Q: The target is the bacterial large ribosomal subunit protein uL29, with this sequence: MSKIADFKELTIKELEARKSELRHEAFNLRIQQQGGQLEKPHLLRSIRRDAARIETVLAEKRNAAKSAK

The starting design is an antibody Fv, numbered sequentially along each chain: VH: EVKLVESGGGLVKPGGSLKLSCAASGFNFSYYKMSWVRQTADKRLEWVASILFSEYTYYSGSVKGRFTISRDIARNILYLQMSSLRSEDTAMYYCARTGLITFGTDYWGQGTLVTVSA VL: DVVVTQTPLSLPVSLGDQASISCRSSQSLVDPEGNSRLEWYLQKPGQSPKLLIYKASNRYSGVPDRFSGSGSGTDFTLKISRVEAEDLGVYYCFQGTFYPYTFGGGTKLEIK

Predicted complex (target, then binder):
Amino acid sequence: MSKIADFKELTIKELEARKSELRHEAFNLRIQQQGGQLEKPHLLRSIRRDAARIETVLAEKRNAAKSAK
Amino acid sequence: EVKLVESGGGLVKPGGSLKLSCAASGFNFSYYKMSWVRQTADKRLEWVASILFSEYTYYSGSVKGRFTISRDIARNILYLQMSSLRSEDTAMYYCARTGLITFGTDYWGQGTLVTVSA
Amino acid sequence: DVVVTQTPLSLPVSLGDQASISCRSSQSLVDPEGNSRLEWYLQKPGQSPKLLIYKASNRYSGVPDRFSGSGSGTDFTLKISRVEAEDLGVYYCFQGTFYPYTFGGGTKLEIK
Repeated sequence: MSKIADFKELTIKELEARKSELRHEAFNLRIQQQGGQLEKPHLLRSIRRDAARIETVLAEKRNAAKSAK
Repeated sequence: EVKLVESGGGLVKPGGSLKLSCAASGFNFSYYKMSWVRQTADKRLEWVASILFSEYTYYSGSVKGRFTISRDIARNILYLQMSSLRSEDTAMYYCARTGLITFGTDYWGQGTLVTVSA
Repeated sequence: DVVVTQTPLSLPVSLGDQASISCRSSQSLVDPEGNSRLEWYLQKPGQSPKLLIYKASNRYSGVPDRFSGSGSGTDFTLKISRVEAEDLGVYYCFQGTFYPYTFGGGTKLEIK
């Protein structure tokens, strides 16, 4: 499980890329689920939690960037 | 500059174990998806395992349950713990980094050779 | 598992020729964001593979513009407009849309 502190160290562009990779991971896990092969359903919940953390950090960085510049 | 250096390869009998290491430098290791890719003598490439920035791990069907990918972020080392080795695991093992924006494997190590033979 | 099939397996050429390599996927490689996660790699003799093309058509940094990738979904092509000696080696396509990730069988580009 990723710490929110690690996300805060990333740029907006890097955080957008991480969202894309989490979407890719969720996509593949859902395929496994549809085939009855999903061994660890908590991974989908963990991905959603990490995505929410990233959205929070993105909002903070976008607001700070607009205010500062 | 980005540098990936594998080590730990060698000759092992079937059923044996080996642990491969990849020393990484020149980038923040914790930010990147890291993978092991192997190449057999006939030059075929096979993706083996990946570990994501969030520590999620994925394995090819051929190694699942026998191999474990892990990393030590403080030391910038990627590992592949191999057990229950078989002759078909004989290959050159590459450490590989996935680019943040491209999602392609933008850096490869030189490889370390694993030979599984009676 | 998704199978990616390369043709031809061997491609003898003269220097300066145009070369074309095909990669066909057993299923569409379009991901939820609309990208085909299809990559091309070159492995020169005695070297590790190197990234040429990502997301089907984007050249990686430092790759000469005589290399071009095209295609979407299931059918993909790598073209080399004028083959040079440094282009010789084995070309691999790779799909990164579905676990397990898979490589094509390779295409050896060699002087005839």

How does it sit on the target?

A: It lies across a mostly helical surface. The heavy-chain loops reach target residues from F7 to L29 and from L43 to D50, while the light-chain loops cover target S20 to I31. All structures and binding effects here come from computation, and none is measured in a laboratory.

Q: Light-chain R37, in CDR-L1, forms a salt bridge with target E21 and rests against H24. What does the replacement R37T do?

A: The variant ranks lower, so the starting design remains the baseline. Threonine only grazes target H24, and is probably too short, as well as uncharged, to stand in for arginine at E21.

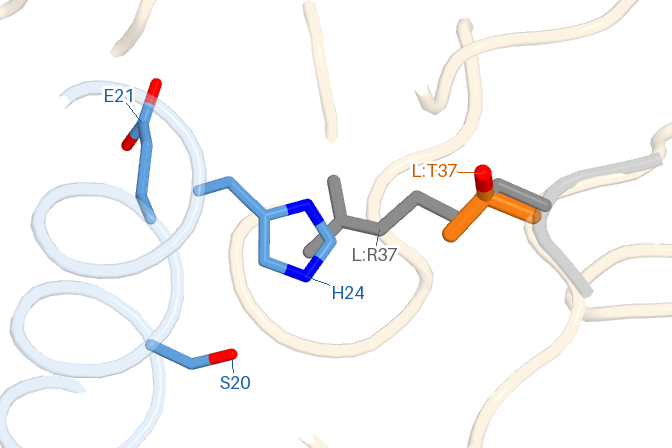
Light-chain R37T near target S20, E21 and H24, with the old side chain gray, the new one orange and target residues blue, as in all the close-ups. These views use one predicted model apiece and draw its polar contacts as dashes; the text goes by what most predictions agree on, which may be fewer bonds.

Q: Heavy-chain F103, in CDR-H3, lies against target A17, S20 and E21. How does F103A fare?

A: It is predicted to bind more tightly and becomes the baseline. Alanine just brushes target E21, while heavy-chain E55 gains contacts with target L43 and S46, and heavy-chain K33 loses its salt bridge to E21. The rigid ring may have hindered seating, though the contacts give no clear explanation.

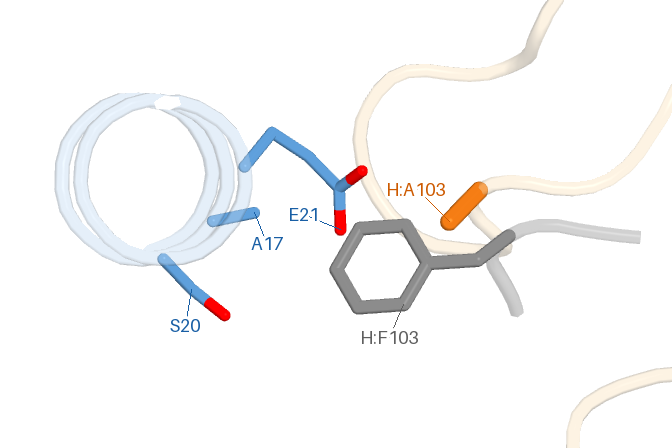
Heavy-chain F103A with target A17, S20 and E21.

Q: In CDR-H2, heavy-chain Y56 contacts target L43, S46 and I47, hydrogen bonding to D50 and the backbone of S46 and I47. What about Y56H?

A: This variant ranks higher, and the replacement is carried forward. Histidine hydrogen bonds to target E25 and S46 and sits against E25 and L43. Its compact polar ring seems well suited to linking these two stretches of the target.

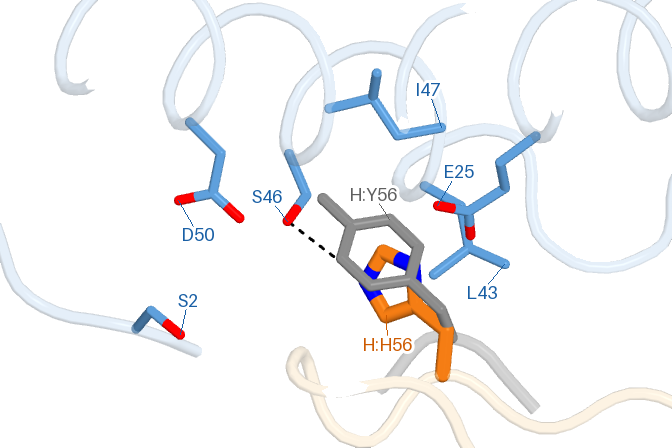
Heavy-chain Y56H with target E25, L43, S46, I47 and D50.

Q: Light-chain V30, in CDR-L1, has no lasting contact with the target. What happens with V30L?

A: The ranking is about level, and the baseline stays. Leucine makes no lasting contact either, which probably explains the indifference.

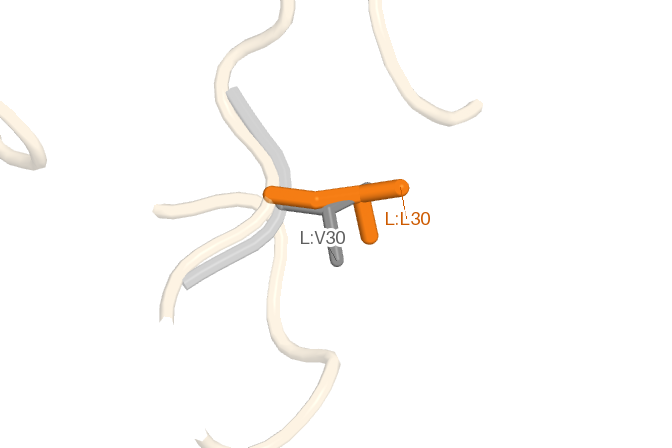
Light-chain V30L, with no target residue near enough to draw.

Q: Light-chain Y101, in CDR-L3, hydrogen bonds to target H24 and leans on it. How does Y101H compare?

A: It is predicted to bind more weakly and is dropped. Histidine hardly reaches target H24, and heavy-chain F53 and I101 also lose contacts. Tyrosine's length is probably needed to span the gap.

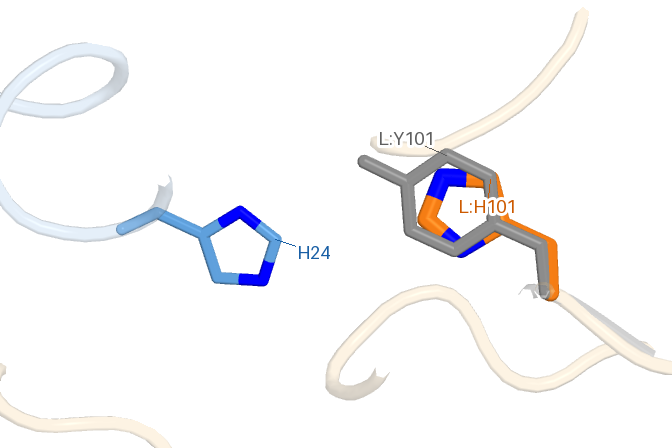
Light-chain Y101H with target H24.

Q: Heavy-chain Y31, in CDR-H1, touches target L10, and its backbone hydrogen bonds to R18. What comes of Y31L?

A: The variant ranks higher and takes over as the baseline. Leucine keeps those interactions and adds contact with target D6. Heavy-chain N28 now hydrogen bonds to target E9, and heavy-chain F53 reaches target D50. A smaller nonpolar side chain may let the loop settle more snugly.

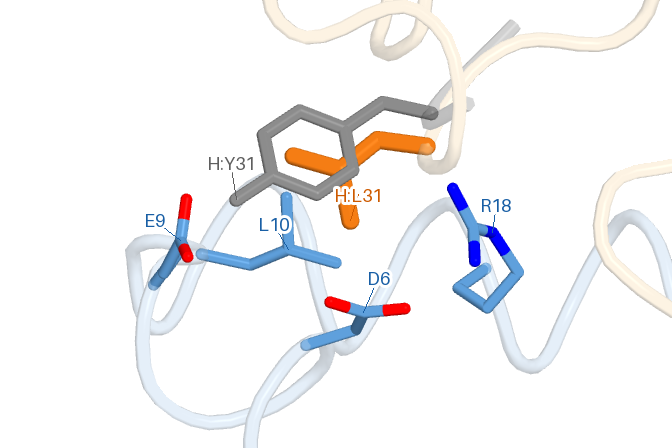
Heavy-chain Y31L with target D6, E9, L10 and R18.

Q: In this baseline, light-chain R37 hydrogen bonds to target S20 besides engaging E21 and H24. What does R37T do here?

A: It ranks lower and is set aside. Threonine again only skims target H24. Light-chain D31 picks up a hydrogen bond to that histidine, but this apparently cannot make up for the missing arginine.

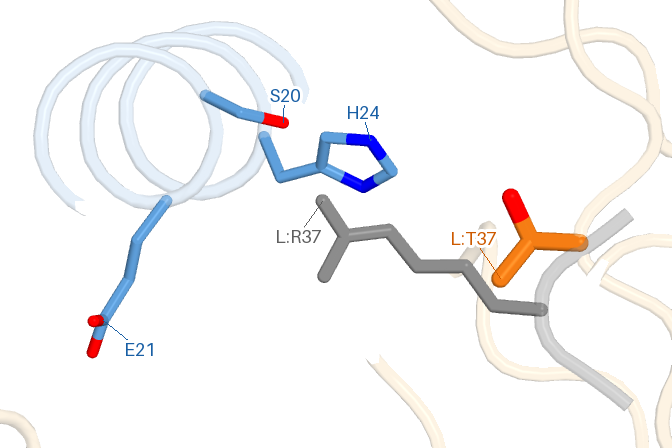
Light-chain R37T with target S20, E21 and H24.

Q: And light-chain R37Y, at that same site beside target S20, E21 and H24?

A: Weaker binding is predicted, so arginine stays. Tyrosine preserves the contact with target H24 but not the bonds to S20 and E21. Bulk alone seems insufficient, which points to arginine's charge and hydrogen bonding.

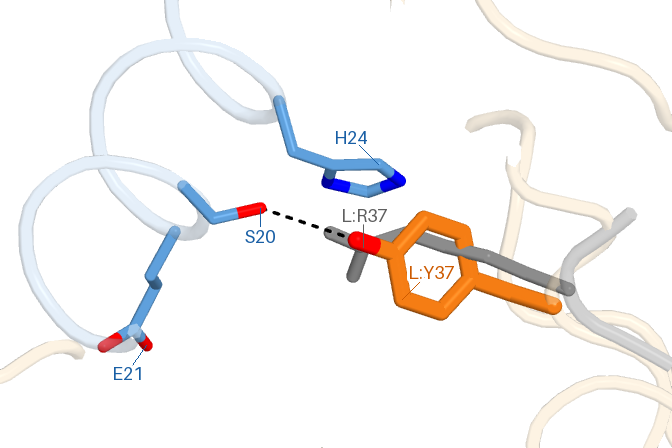
Light-chain R37Y with target S20, E21 and H24.

Q: Heavy-chain S54, in CDR-H2, lightly brushes target K3 and D50. How does S54D turn out?

A: It ranks below the baseline and is not kept. Aspartate puts a negative charge close to target E25 and D50, so repulsion is the likely cause. Neighbouring heavy-chain H56 also loses its hydrogen bond to target S46.

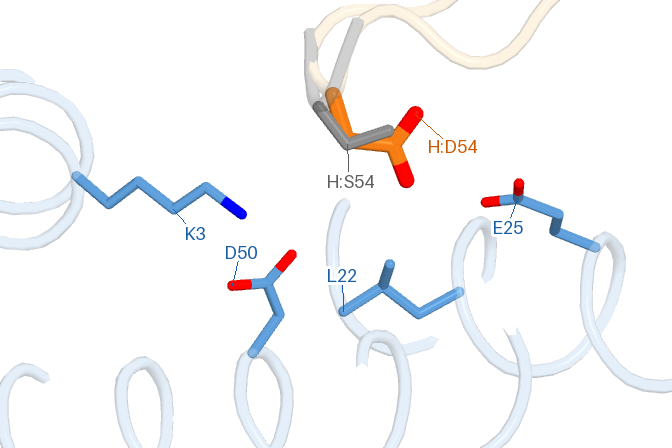
Heavy-chain S54D with target K3, L22, E25 and D50.

Q: Light-chain Y99, in CDR-L3, rests on target N28 and hydrogen bonds to it through the backbone. What is the effect of Y99E?

A: The variant is predicted to bind more weakly, leaving the baseline in place. Glutamate retains the hold on target N28 and adds a hydrogen bond to Q32, so its own contacts do not explain the drop. Extra negative charge near target E25 may matter, and heavy-chain H56 does lose its bond to that residue.

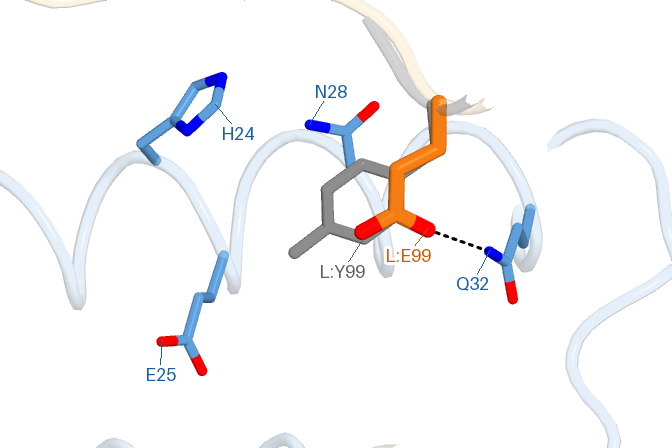
Light-chain Y99E with target H24, E25, N28 and Q32.

Q: Heavy-chain F53, in CDR-H2, nestles among target F7, R18, L22 and D50. What about F53L?

A: It ranks far lower and is discarded. Leucine keeps contact only with target R18. Heavy-chain L31 also loses its backbone bond to target R18, and heavy-chain H56 lets go of target E25. The broad aromatic ring appears to fill this site and steady the surrounding interface.

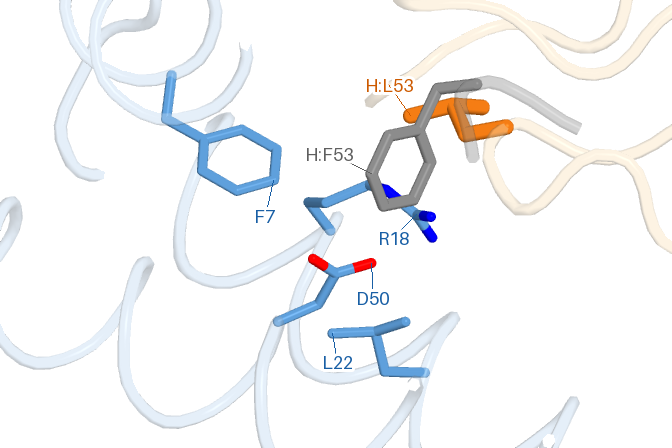
Heavy-chain F53L with target F7, R18, L22 and D50.

Q: Light-chain Y101 still lies against target H24 and hydrogen bonds to it. How does Y101L do?

A: The prediction is for weaker binding, and tyrosine is retained. Leucine makes no stable contact with the target. Together with the histidine variant, this suggests that the position needs tyrosine's reach and perhaps its hydroxyl.

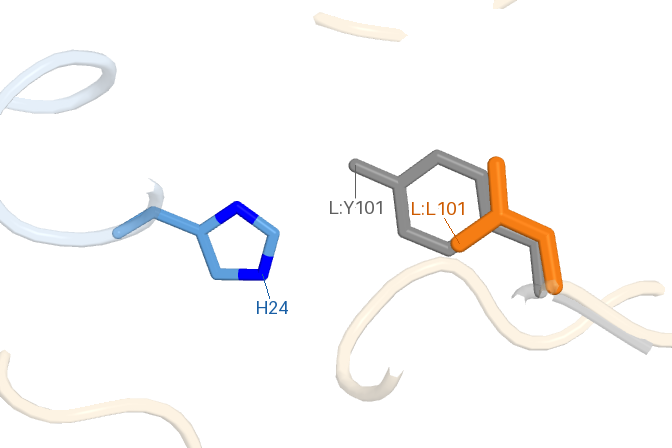
Light-chain Y101L with target H24.

Q: Heavy-chain A103 only grazes target E21. What does A103R bring?

A: It ranks about the same, so alanine stays. Arginine hydrogen bonds to target S20 and H24 and lies along S20 and E21. However, light-chain R37 loses its hold on target E21 and H24, and light-chain Y101 loses its bond to H24. The new arginine seems to compete for partners already in use.

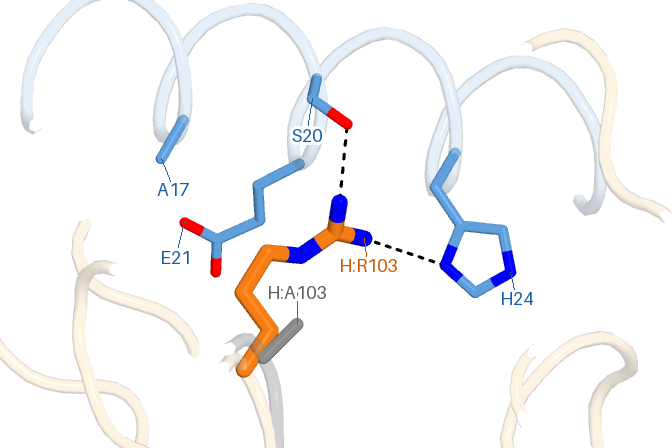
Heavy-chain A103R with target A17, S20, E21 and H24.

Q: Heavy-chain L100, in CDR-H3, sits against target E14. What happens with L100V?

A: This variant ranks lower and is left behind. Valine touches target R18 as well as E14, while heavy-chain F53 slips off target D50. The cause is unclear, although a different shape here might disturb the nearby fit.

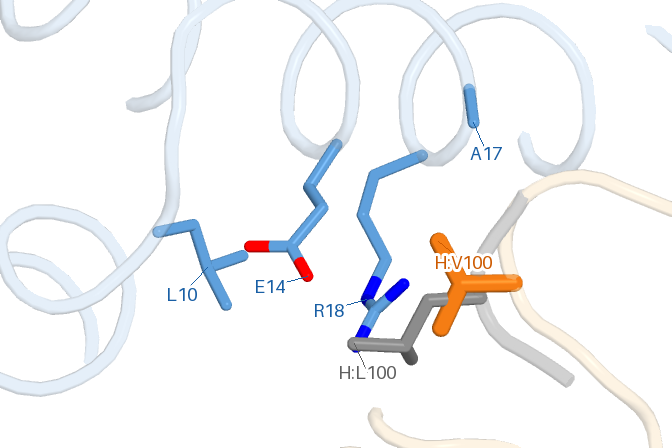
Heavy-chain L100V with target L10, E14, A17 and R18.

Q: Returning to heavy-chain A103 and its faint contact with target E21, how does A103L compare?

A: Predicted binding is essentially unchanged, and so is the baseline. Leucine contacts target A17 and E21 to no evident benefit. Since leucine and arginine are both tolerated, the original phenylalanine's drawback may be its ring shape more than its size.

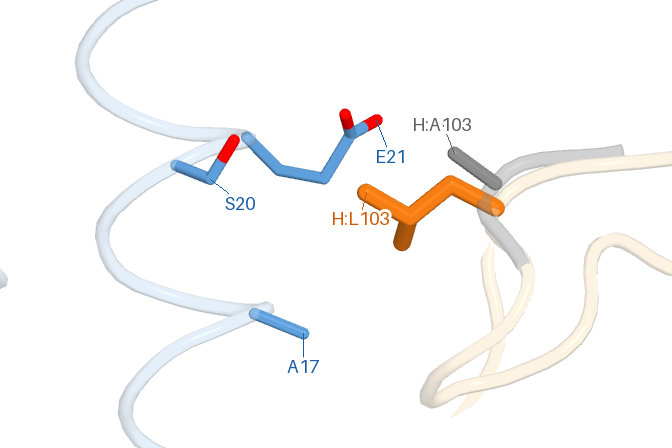
Heavy-chain A103L with target A17, S20 and E21.

Q: Heavy-chain I101, in CDR-H3, lies against target K13 and E14. What about I101D?

A: It is predicted to bind more weakly, so isoleucine remains. Aspartate forms a salt bridge with target K13 but gives up the close nonpolar contact, and the CDR-H1 contacts rearrange. An exposed ion pair may be poor compensation, especially with acidic target E14 next door.

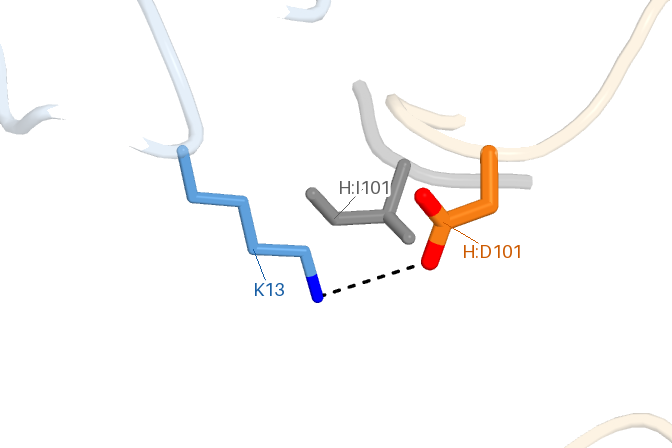
Heavy-chain I101D with target K13, the old binder overlaid on the new pose.

Q: What does heavy-chain L100W do, where leucine meets target E14?

A: It ranks lower and is not adopted. Like valine, tryptophan touches target E14 and R18, and heavy-chain F53 loses target D50. Heavy-chain N28 and L31 also part from target E9 and D6, respectively. With smaller and larger side chains both faring worse, leucine's shape may fit best.

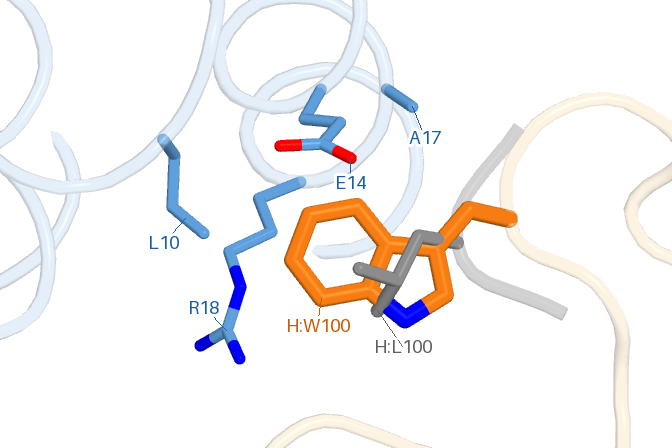
Heavy-chain L100W with target L10, E14, A17 and R18.

Q: Heavy-chain S30, in CDR-H1, just brushes target D6. How does S30G fare?

A: There is no real change in rank, and the baseline holds. Glycine has no persistent target contact, suggesting that serine's light touch contributes little.

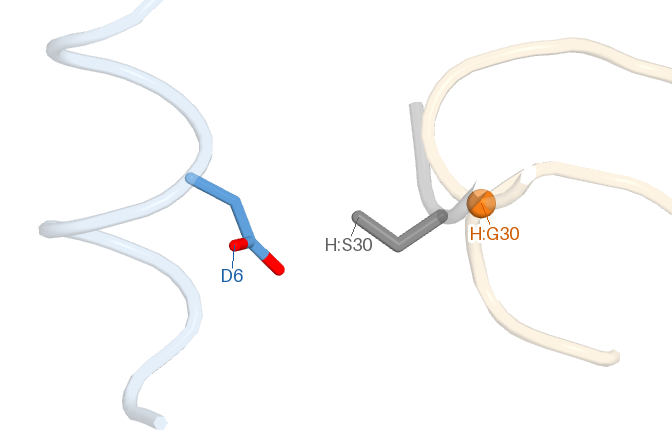
Heavy-chain S30G with target D6.

Q: Which design comes out best overall?

A: The one carrying heavy-chain Y31L/Y56H/F103A. It ranks far higher than the start, and its interface is predicted with confidence. Its sequence is: VH: EVKLVESGGGLVKPGGSLKLSCAASGFNFSLYKMSWVRQTADKRLEWVASILFSEHTYYSGSVKGRFTISRDIARNILYLQMSSLRSEDTAMYYCARTGLITAGTDYWGQGTLVTVSA VL: DVVVTQTPLSLPVSLGDQASISCRSSQSLVDPEGNSRLEWYLQKPGQSPKLLIYKASNRYSGVPDRFSGSGSGTDFTLKISRVEAEDLGVYYCFQGTFYPYTFGGGTKLEIK

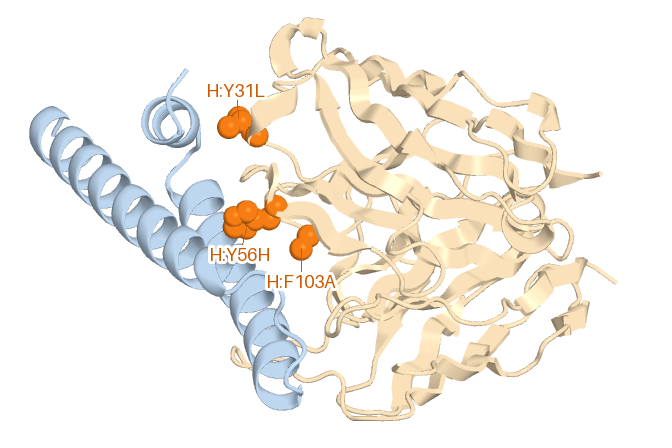
The whole final complex, with the target pale blue, the binder pale orange and the side chains that differ from the start as orange spheres.

Q: What does this target want from a binder?

A: The predictions favor an aromatic ring at heavy-chain 53, among target F7, R18, L22 and D50, where leucine brings the sharpest drop. They favor arginine at light-chain 37 for target S20 and E21, tyrosine at light-chain 101 for target H24, and histidine at heavy-chain 56 to link target E25 and S46.

Medium nonpolar side chains suit heavy-chain 31, 100 and 101, with leucine, leucine and isoleucine meeting the target from D6 to E14. Heavy-chain 103 does equally well with alanine, leucine or arginine, and less well with phenylalanine. Position 30 in either chain is indifferent to the replacement tried.

The predictions argue against acidic residues at heavy-chain 54 and 101 and light-chain 99, on a target face rich in acidic side chains. They also discourage shortening the side chains that reach target E21 and H24 from the light chain, or adding contacts at the expense of those already in place.